Biochemist: An aspartate near the C terminus of our target, a Chitinophaga heme-binding protein, sits among this antibody Fv's heavy-chain loops.

The target is: MHTRDIECCFRTENLFRVLQIAVRKAASIQVPISVCIADASGLSLAFLRMDGASLVSVDLAQKKAYTAAMFKMATKDLGAFRQPAASFPMETILGGKIVTFGGGIPLLYNDHLIGAIGVSGSRAEQDHEIAQAAADAFPDIAC

The starting Fv is: VH: QVQLVQSGAEVKKPGSSVKVSCKASGGTDNYYAIHWVRQAPGQGLEWIGRISIEYGRTNYNQKFKGRATITADKSTSTAYMELSSLRSEDTAVYYCARLDIYYSGIFAYWGQGTLVTVSS VL: QIQLTQSPSSLSASVGDRVTITCSASSSVSYLYWYQQKPGKAPKAWIYYTNRLLSGVPSRFSGSGSGTDYTLTISSLQPEDFATYYCQQHSQYPYTFGGGTKVEIK

Structure prediction before any mutation:
């Protein structure tokens, strides 16, 4: 995959379409959310807060996107780091931006990390489902 | 509702080419990629590749490298799949398919299928 | 590429039987997808995200699994369930399908 192809995926119109997919999925299950799209370095590219989404969701959506980019993993799969017997609280690294519960998903194209999406507004499982819907549509919409 | 309508059945000789069309209509999200999947008689499903109608970007199953060409006409929301150097093994029903917004990750919309028969 | 191996390739069962179909991936996938296909028809989307039923799919169907090992289960087989079932991954290109499991009347 060429660098120019990756850059085309994050054109402004594509960011809007991906945000819209997340919002539509959230609305279909009656969950108001915040959603963040980040690049492969975890830098926020786009953000939207639905009417009624909680104040904490604003921060969490961004942290979930950041975490998914940093680990190239869904944040739901980082649950082992929350165990009390873990050697250190993973959430304290990288300036406190790490989240270890669901709602963050890396955006991959041909197995390359090109960005991440983060969703917050409900239970971790619902946040993950909404993020996954947008992530699954991303290659077919934007790439 | 989203509908995918394919061109009609074709009979081809070995060594020739076939071009199957898939027109997407209905719905508000006609910018989604179109995927091509084939099924030989009595056999399973095989992904050929996909195209972004909006950007023309393609991805191919390596098995079809050099033989399959997927194109699109954005103005008509139509994708095309051309398969060259046909062999009898290419006899199959060729489907186009597309994702659904709400059932993410699964091909919720399928064309009716186009039977391509390769015989001498 | 990720190869999906379905087992069994075919089975015979009676109405009311519990049927289990397995799908093994050659490497870990995030989710598995299932299609039902009847002769002469295009595949129908059946189960997405491993365990979520499409609208209109009867509750006797269920999916489970993670990583490399996945199952589709029919708790009490009905006459309309005789079909071929395919698993599918889309974690990476090329997208791949299992070889299919044909469920037949005993």
């Amino acid at each position: 995959m060429h660098t120019r192809d990756i850059e085309c995926c994050f054109r402004t119109e594509n960011l809007f379409r991906v945000l819209q997919i997340a919002v539509r999925k959230a609305a279909s299950i009656q969950v108001p959310i915040s959603v963040c799209i980040a690049d492969a370095s975890g830098l926020s590219l786009a953000f939207l807060r639905m009417d009624g989404a909680s104040l904490v969701s604003v921060d969490l959506a961004q942290k979930k996107a950041y975490t998914a980019a940093m680990f190239k993993m869904a944040t739901k799969d980082l649950g082992a780091f929350r165990q009390p017997a873990a050697s250190f609280p993973m959430e304290t690294i990288l300036g406190g931006k790490i989240v270890t519960f669901g709602g963050g998903i890396p955006l991959l194209y041909n197995d390359h990390l090109i960005g991440a999406i983060g969703v917050s507004g409900s239970r971790a499982e619902q946040d993950h489902e909404i993020a996954q819907a947008a992530a699954d549509a991303f290659p077919d919409i934007a790439c | 509702q989203v509908q995918l309508v394919q061109s009609g059945a074709e009979v081809k000789k070995p060594g020739s080419s076939v071009k199957v069309s898939c027109k997407a209509s209905g719905g508000t999200d006609n910018y989604y990629a179109i995927h091509w999947v084939r099924q030989a008689p009595g056999q399973g499903l095989e992904w050929i590749g996909r195209i972004s109608i909006e950007y023309g970007r393609t991805n191919y199953n390596q098995k079809f490298k050099g033989r399959a060409t997927i194109t699109a006409d954005k103005s008509t929301s139509t994708a095309y799949m051309e398969l060259s150097s046909l062999r009898s093994e290419d006899t199959a029903v060729y489907y186009c398919a597309r994702l659904d917004i709400y059932y993410s990750g699964i091909f919720a919309y399928w064309g009716q299928g186009t039977l391509v028969t390769v015989s001498s | 590429q990720i190869q999906l191996t379905q087992s069994p390739s075919s089975l015979s069962a009676s109405v009311g039987d519990r049927v289990t179909i397995t799908c093994s991936a050659s490497s870990s996938v995030s989710y598995l997808y299932w299609y039902q296909q009847k002769p002469g028809k295009a595949p129908k989307a059946w189960i997405y995200y491993t365990n979520r039923l499409l609208s209109g799919v009867p509750s006797r169907f269920s999916g489970s699994g993670s990583g490399t090992d996945y199952t589709l289960t029919i708790s009490s087989l009905q006459p309309e369930d005789f079909a071929t079932y395919y698993c599918q991954q889309h974690s990476q290109y090329p997208y791949t399908f299992g070889g299919g499991t044909k469920v037949e009347i005993k």

Structural biologist: All structures and binding effects here are computed, and only experiments could confirm them. Numbering runs sequentially along each chain; H: and L: mark heavy and light chains, and unprefixed residues are the target's.

Biochemist: H:Tyr31 rests against Arg17 and Ile141, H:Gly105 grazes Asp136, and L:Gln92 and L:Pro94 lack lasting contacts. If I introduce phenylalanine, serine, asparagine and isoleucine in their respective places, does binding go down?

Structural biologist: No, predicted binding rises sharply, making this the baseline. H:Phe31 keeps both partners, and the pose shifts, bringing H:Tyr55 against Asp140 and Ile141. That may help, but no single replacement can take credit.

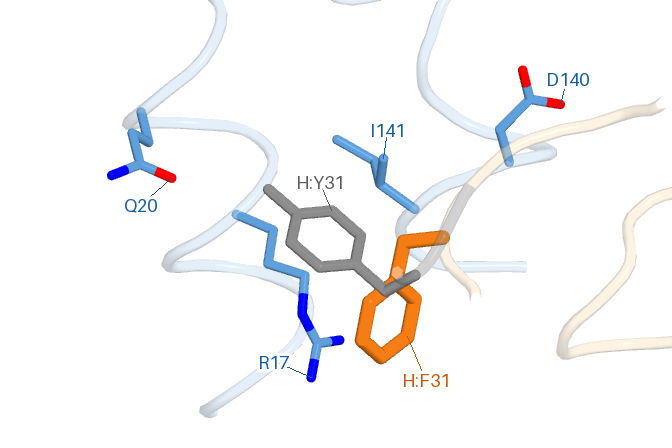
Phenylalanine (orange) in place of H:Tyr31 (gray), with target Arg17 and Ile141 (blue). Here and below, any dashes link polar atoms that lie close in one sampled model; the text follows the consensus of the predictions, so the two can differ.

Biochemist: How does binding look with phenylalanine in place of both H:Arg57 and L:Tyr93, histidine in place of L:Ser30, and glutamate in place of L:His90?

Structural biologist: Originally, H:Arg57 meets Tyr109 and Cys143, L:Tyr93 meets Ala135 and Pro139, L:Ser30 skims His128, and L:His90 hydrogen-bonds to Asp136. The prediction is very poor, with no reliable pose. Glutamate may repel Asp136.

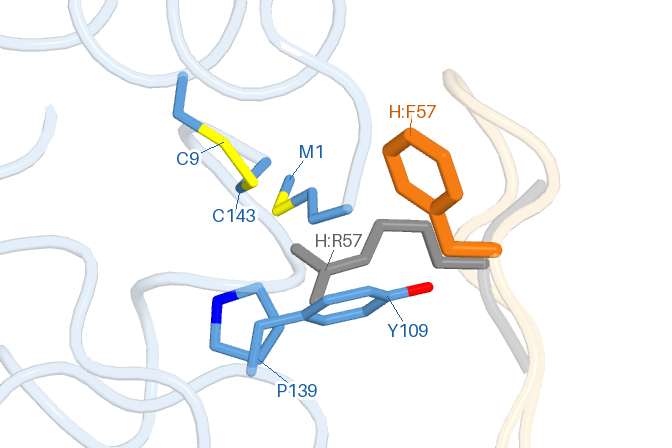
Phenylalanine in place of H:Arg57, overlaid on the earlier pose near Tyr109 and Cys143.

Biochemist: H:Tyr102 leans on Ile21 and Arg24; L:Tyr95 has no steady partner. Does aspartate in place of H:Phe31 and H:Tyr102, with arginine in place of L:Tyr93 and valine in place of L:Tyr95, destabilize the association?

Structural biologist: Yes, the modelled association becomes much less stable. The aspartates form salt bridges with Arg17 and Arg24, perhaps too little compensation for lost packing on Ile141 and Ile21.

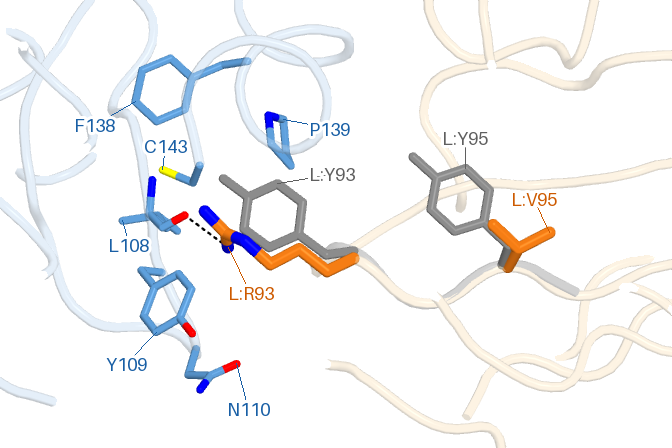
Arginine and valine in place of L:Tyr93 and L:Tyr95, with Tyr109 and Pro139.

Biochemist: H:Ser52 grazes Asp140, H:Ser105 grazes Asp136, and L:Tyr49 lies against Lys25 and Glu129. How's binding affected by threonine, arginine and serine in their respective places, plus lysine in place of L:Tyr93?

Structural biologist: Very negatively, by prediction. No dependable pose emerges; the larger side chains at H:52 and H:105 might crowd the interface.

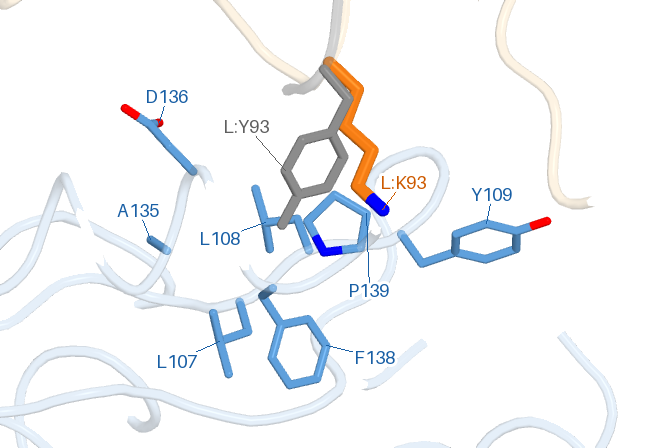
Lysine in place of L:Tyr93, overlaid on the earlier pose near Ala135 and Pro139.

Biochemist: H:Tyr32 brushes Asp140, H:Asn59 brushes Asn110, and H:Ser105 and L:Tyr33 skim Asp136. Do valine, serine, aspartate and threonine in their respective places weaken or strengthen the grip?

Structural biologist: They weaken the predicted grip greatly. The pose shifts and H:Tyr55 leaves Asp140 and Ile141, possibly because Asp136 repels the new aspartate.

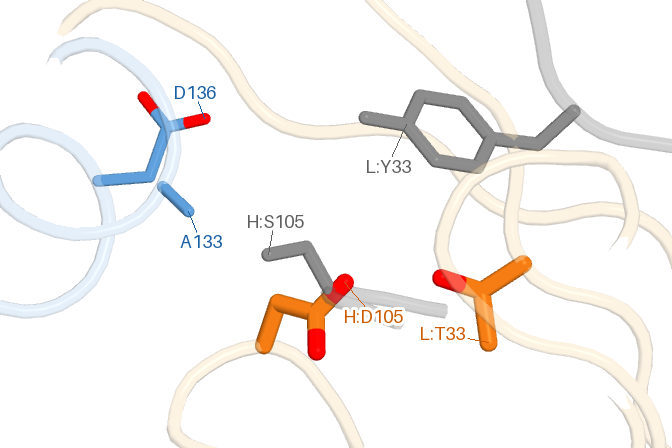
Aspartate and threonine in place of H:Ser105 and L:Tyr33, with Ala133 and Asp136.

Biochemist: H:Tyr55 hydrogen-bonds to Asn14 and lies along Asp140 through Cys143. So if I introduce histidine in its place, does binding go down?

Structural biologist: No, predicted binding holds about steady, and the baseline stays. Histidine loses Asn14 but bonds to the backbone of Ile141 and Ala142, so a smaller polar ring apparently suffices.

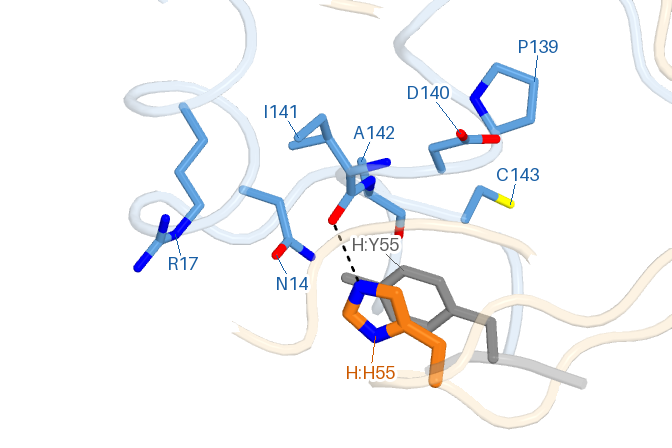
Histidine in place of H:Tyr55, with Asn14, Ile141 and Ala142.

Biochemist: L:Tyr31 contacts His128, Glu129 and Gln132. How does lysine there look, with arginine in place of H:Phe31, phenylalanine in place of H:Arg57 and tryptophan in place of L:Tyr93?

Structural biologist: Unremarkable: computed binding is essentially unchanged, so none is kept. In a shifted pose, lysine pairs with Asp136 and tryptophan nestles against Tyr109, Phe138 and Pro139, perhaps offsetting repulsion between H:Arg31 and Arg17.

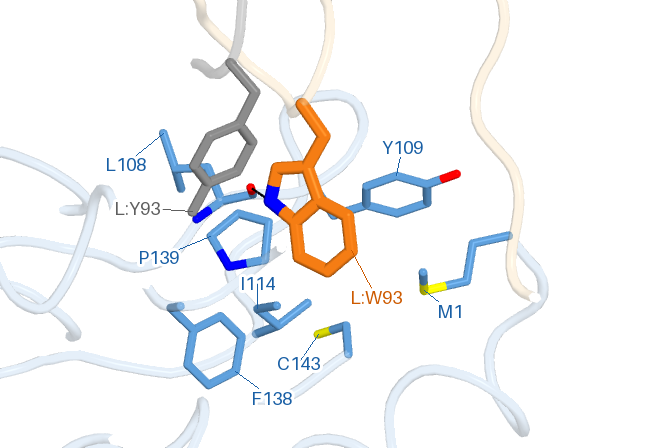
Tryptophan in place of L:Tyr93, with Tyr109, Phe138 and Pro139.

Biochemist: L:Asn92 lightly touches Leu108 and Asp111. Does serine there, with tyrosine in place of H:Phe31, aspartate in place of H:Ser52 and phenylalanine in place of L:Tyr49, make the association less stable?

Structural biologist: Yes, far less stable in the prediction, and the pose is uncertain. Aspartate near Asp140 is one suspect.

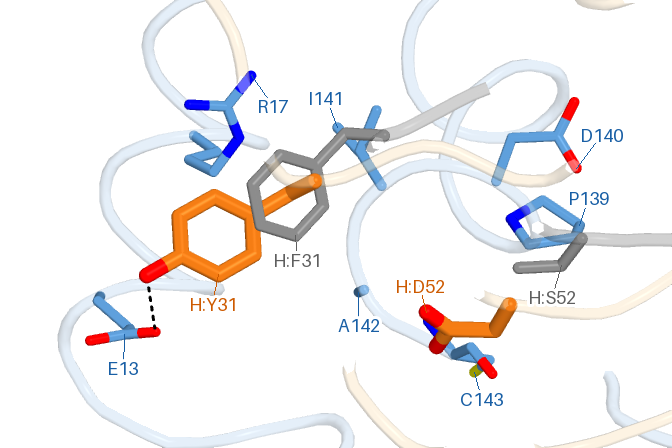
Tyrosine and aspartate in place of H:Phe31 and H:Ser52, with Arg17 and Asp140.

Biochemist: L:Tyr93 touches Pro139 and bonds to Ala135's backbone. How's binding affected by arginine in its place, alone?

Structural biologist: Positively, by prediction, and this becomes the baseline. Arginine lies along Tyr109 and Pro139 and bonds to Cys143's backbone; its charge plausibly suits the chain's end. Elsewhere, H:Arg57 pairs with Asp5 and H:Ser105 bonds to Asp136.

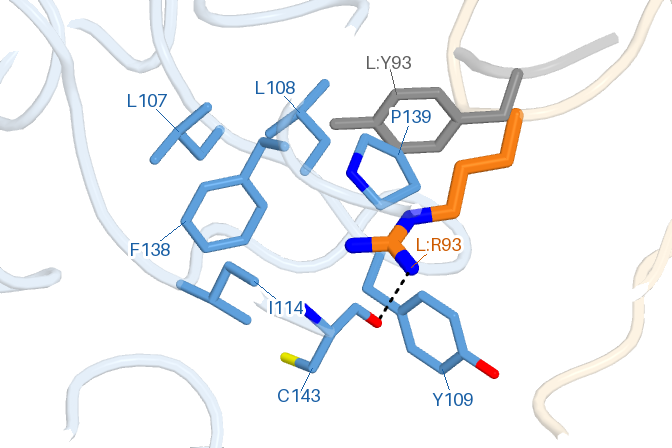
Arginine in place of L:Tyr93, with Tyr109, Pro139 and Cys143.

Biochemist: Now H:Tyr32 brushes Asp140, H:Tyr103 meets Lys25 and Ser28, L:Tyr31 covers His128 and Gln132, and L:Asn92 bonds to Asp111. Do histidine, methionine, threonine and leucine in their respective places loosen or tighten the grip?

Structural biologist: They loosen the modelled grip severely, leaving no trustworthy pose. Losing aromatic packing and the Asp111 bond could both contribute.

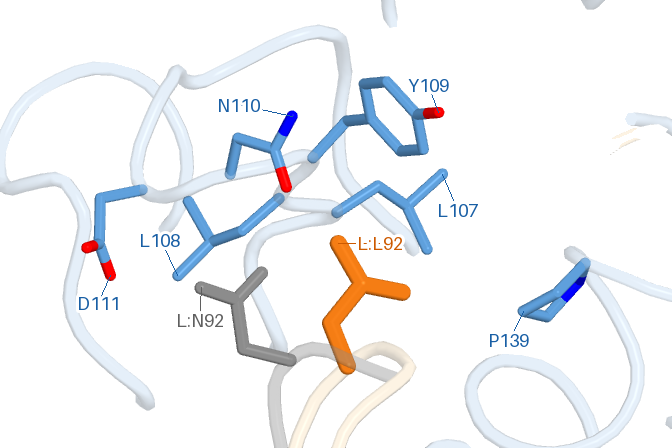
Leucine in place of L:Asn92, overlaid on the earlier pose near Leu108 and Asp111.

Biochemist: If I restore proline in place of L:Ile94, which makes no lasting target contact, does binding go down?

Structural biologist: Yes, predicted binding drops steeply. Proline has no steady partner either, so direct contacts don't explain it. It may reshape the loop carrying L:Asn92 and L:Arg93.

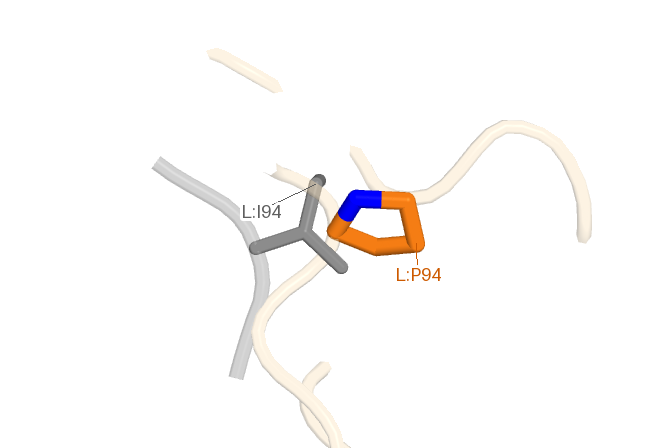
Proline in place of L:Ile94, with no target residue close enough to show.

Biochemist: H:Phe31 still rests against Arg17 and Ile141. How does aspartate in its place look by itself?

Structural biologist: Poor; computed binding deteriorates badly despite a salt bridge to Arg17. Both this position and H:Tyr55 lose packing against Ile141. That hydrophobic cover probably matters, although the round with arginine here tolerated its loss alongside other replacements.

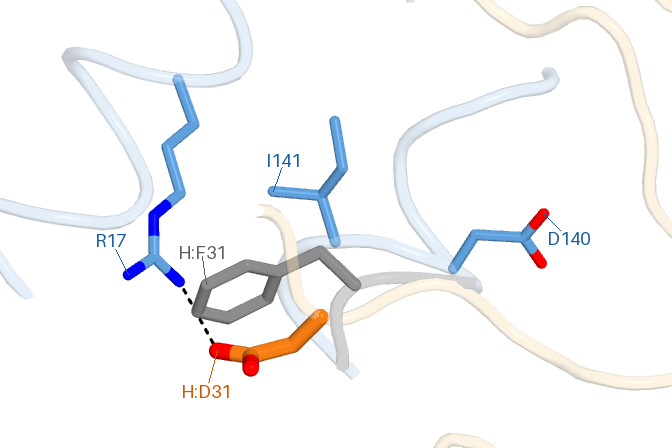
Aspartate in place of H:Phe31, with Arg17 and Ile141.

Biochemist: Is association less stable with glycine in place of H:Tyr32, tryptophan in place of H:Tyr55, valine in place of H:Asn59 and glutamate in place of H:Tyr103?

Structural biologist: H:Tyr55 holds the target's tail and H:Tyr103 meets Lys25 and Ser28; the others make only glancing contact. Yes, predicted stability falls greatly. Tryptophan sits against Arg11 and Asn14, perhaps too bulky for the tail, and H:Arg50 loses its salt bridge to Asp140.

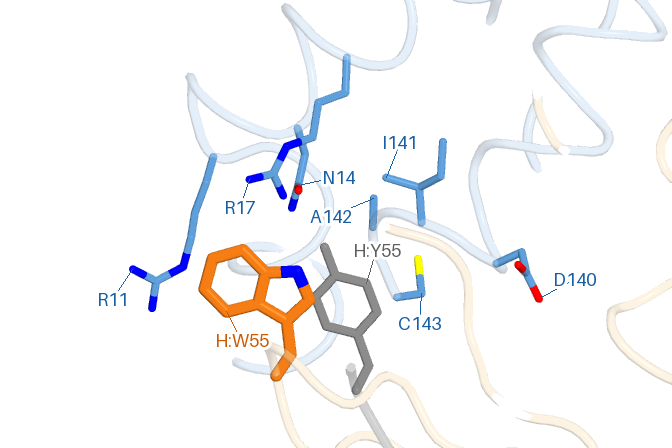
Tryptophan in place of H:Tyr55, with Arg11, Asn14 and Ile141.

Biochemist: H:Ser105 and L:His90 both bond to Asp136. How's binding affected by glycine and lysine in their respective places, with histidine in place of H:Phe31 and tyrosine in place of L:Arg93?

Structural biologist: Very negatively, in the model. Lysine pairs with Asp136, but the serine's bond disappears, and H:His31 and H:Tyr55 miss Ile141. Giving up L:Arg93 likely adds to the cost.

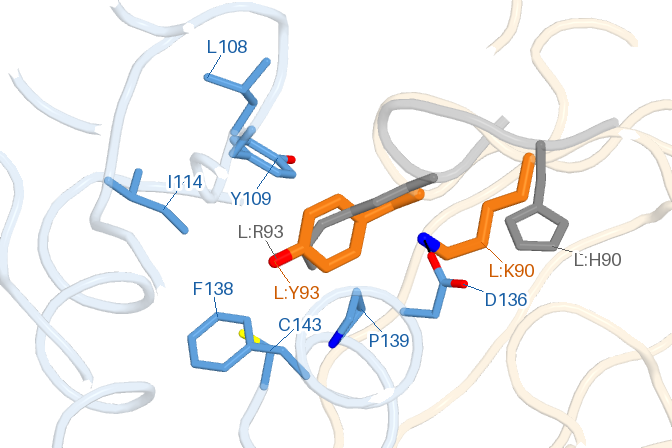
Tyrosine and lysine in place of L:Arg93 and L:His90, with Tyr109, Asp136 and Pro139.

Biochemist: Which design comes out best overall?

Structural biologist: The one carrying H:Phe31, H:Ser105, L:Asn92, L:Arg93 and L:Ile94, with a confidently modelled interface and far better predicted binding than the start.

Its sequence is: VH: QVQLVQSGAEVKKPGSSVKVSCKASGGTDNFYAIHWVRQAPGQGLEWIGRISIEYGRTNYNQKFKGRATITADKSTSTAYMELSSLRSEDTAVYYCARLDIYYSSIFAYWGQGTLVTVSS VL: QIQLTQSPSSLSASVGDRVTITCSASSSVSYLYWYQQKPGKAPKAWIYYTNRLLSGVPSRFSGSGSGTDYTLTISSLQPEDFATYYCQQHSNRIYTFGGGTKVEIK

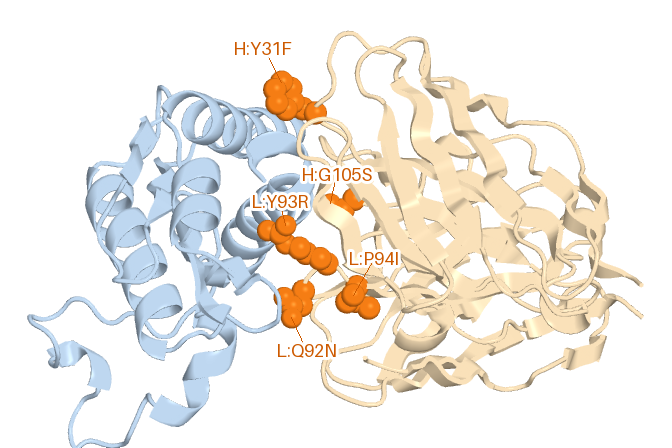
The final complex, target pale blue and binder pale orange, with changed side chains as orange spheres.

Biochemist: So what does this target want from a binder?

Structural biologist: The predictions favor positive or hydrogen-bonding partners for its acidic residues: H:Arg50 for Asp140, H:Arg57 for Asp5, L:Arg52 for Glu129, L:Asn92 for Asp111, and H:Ser105 and L:His90 for Asp136. Tyrosines at H:102, H:103, L:31 and L:49 cover its helices.

Single replacements give the firmest guidance, favoring phenylalanine over aspartate at H:31, tyrosine or histidine at H:55 along the tail, arginine over tyrosine at L:93, and isoleucine over proline at L:94. Combined rounds more tentatively discourage acidic side chains near Asp136 or Asp140, extra bulk at H:55 or H:105, and trading heavy-chain aromatic packing for salt bridges.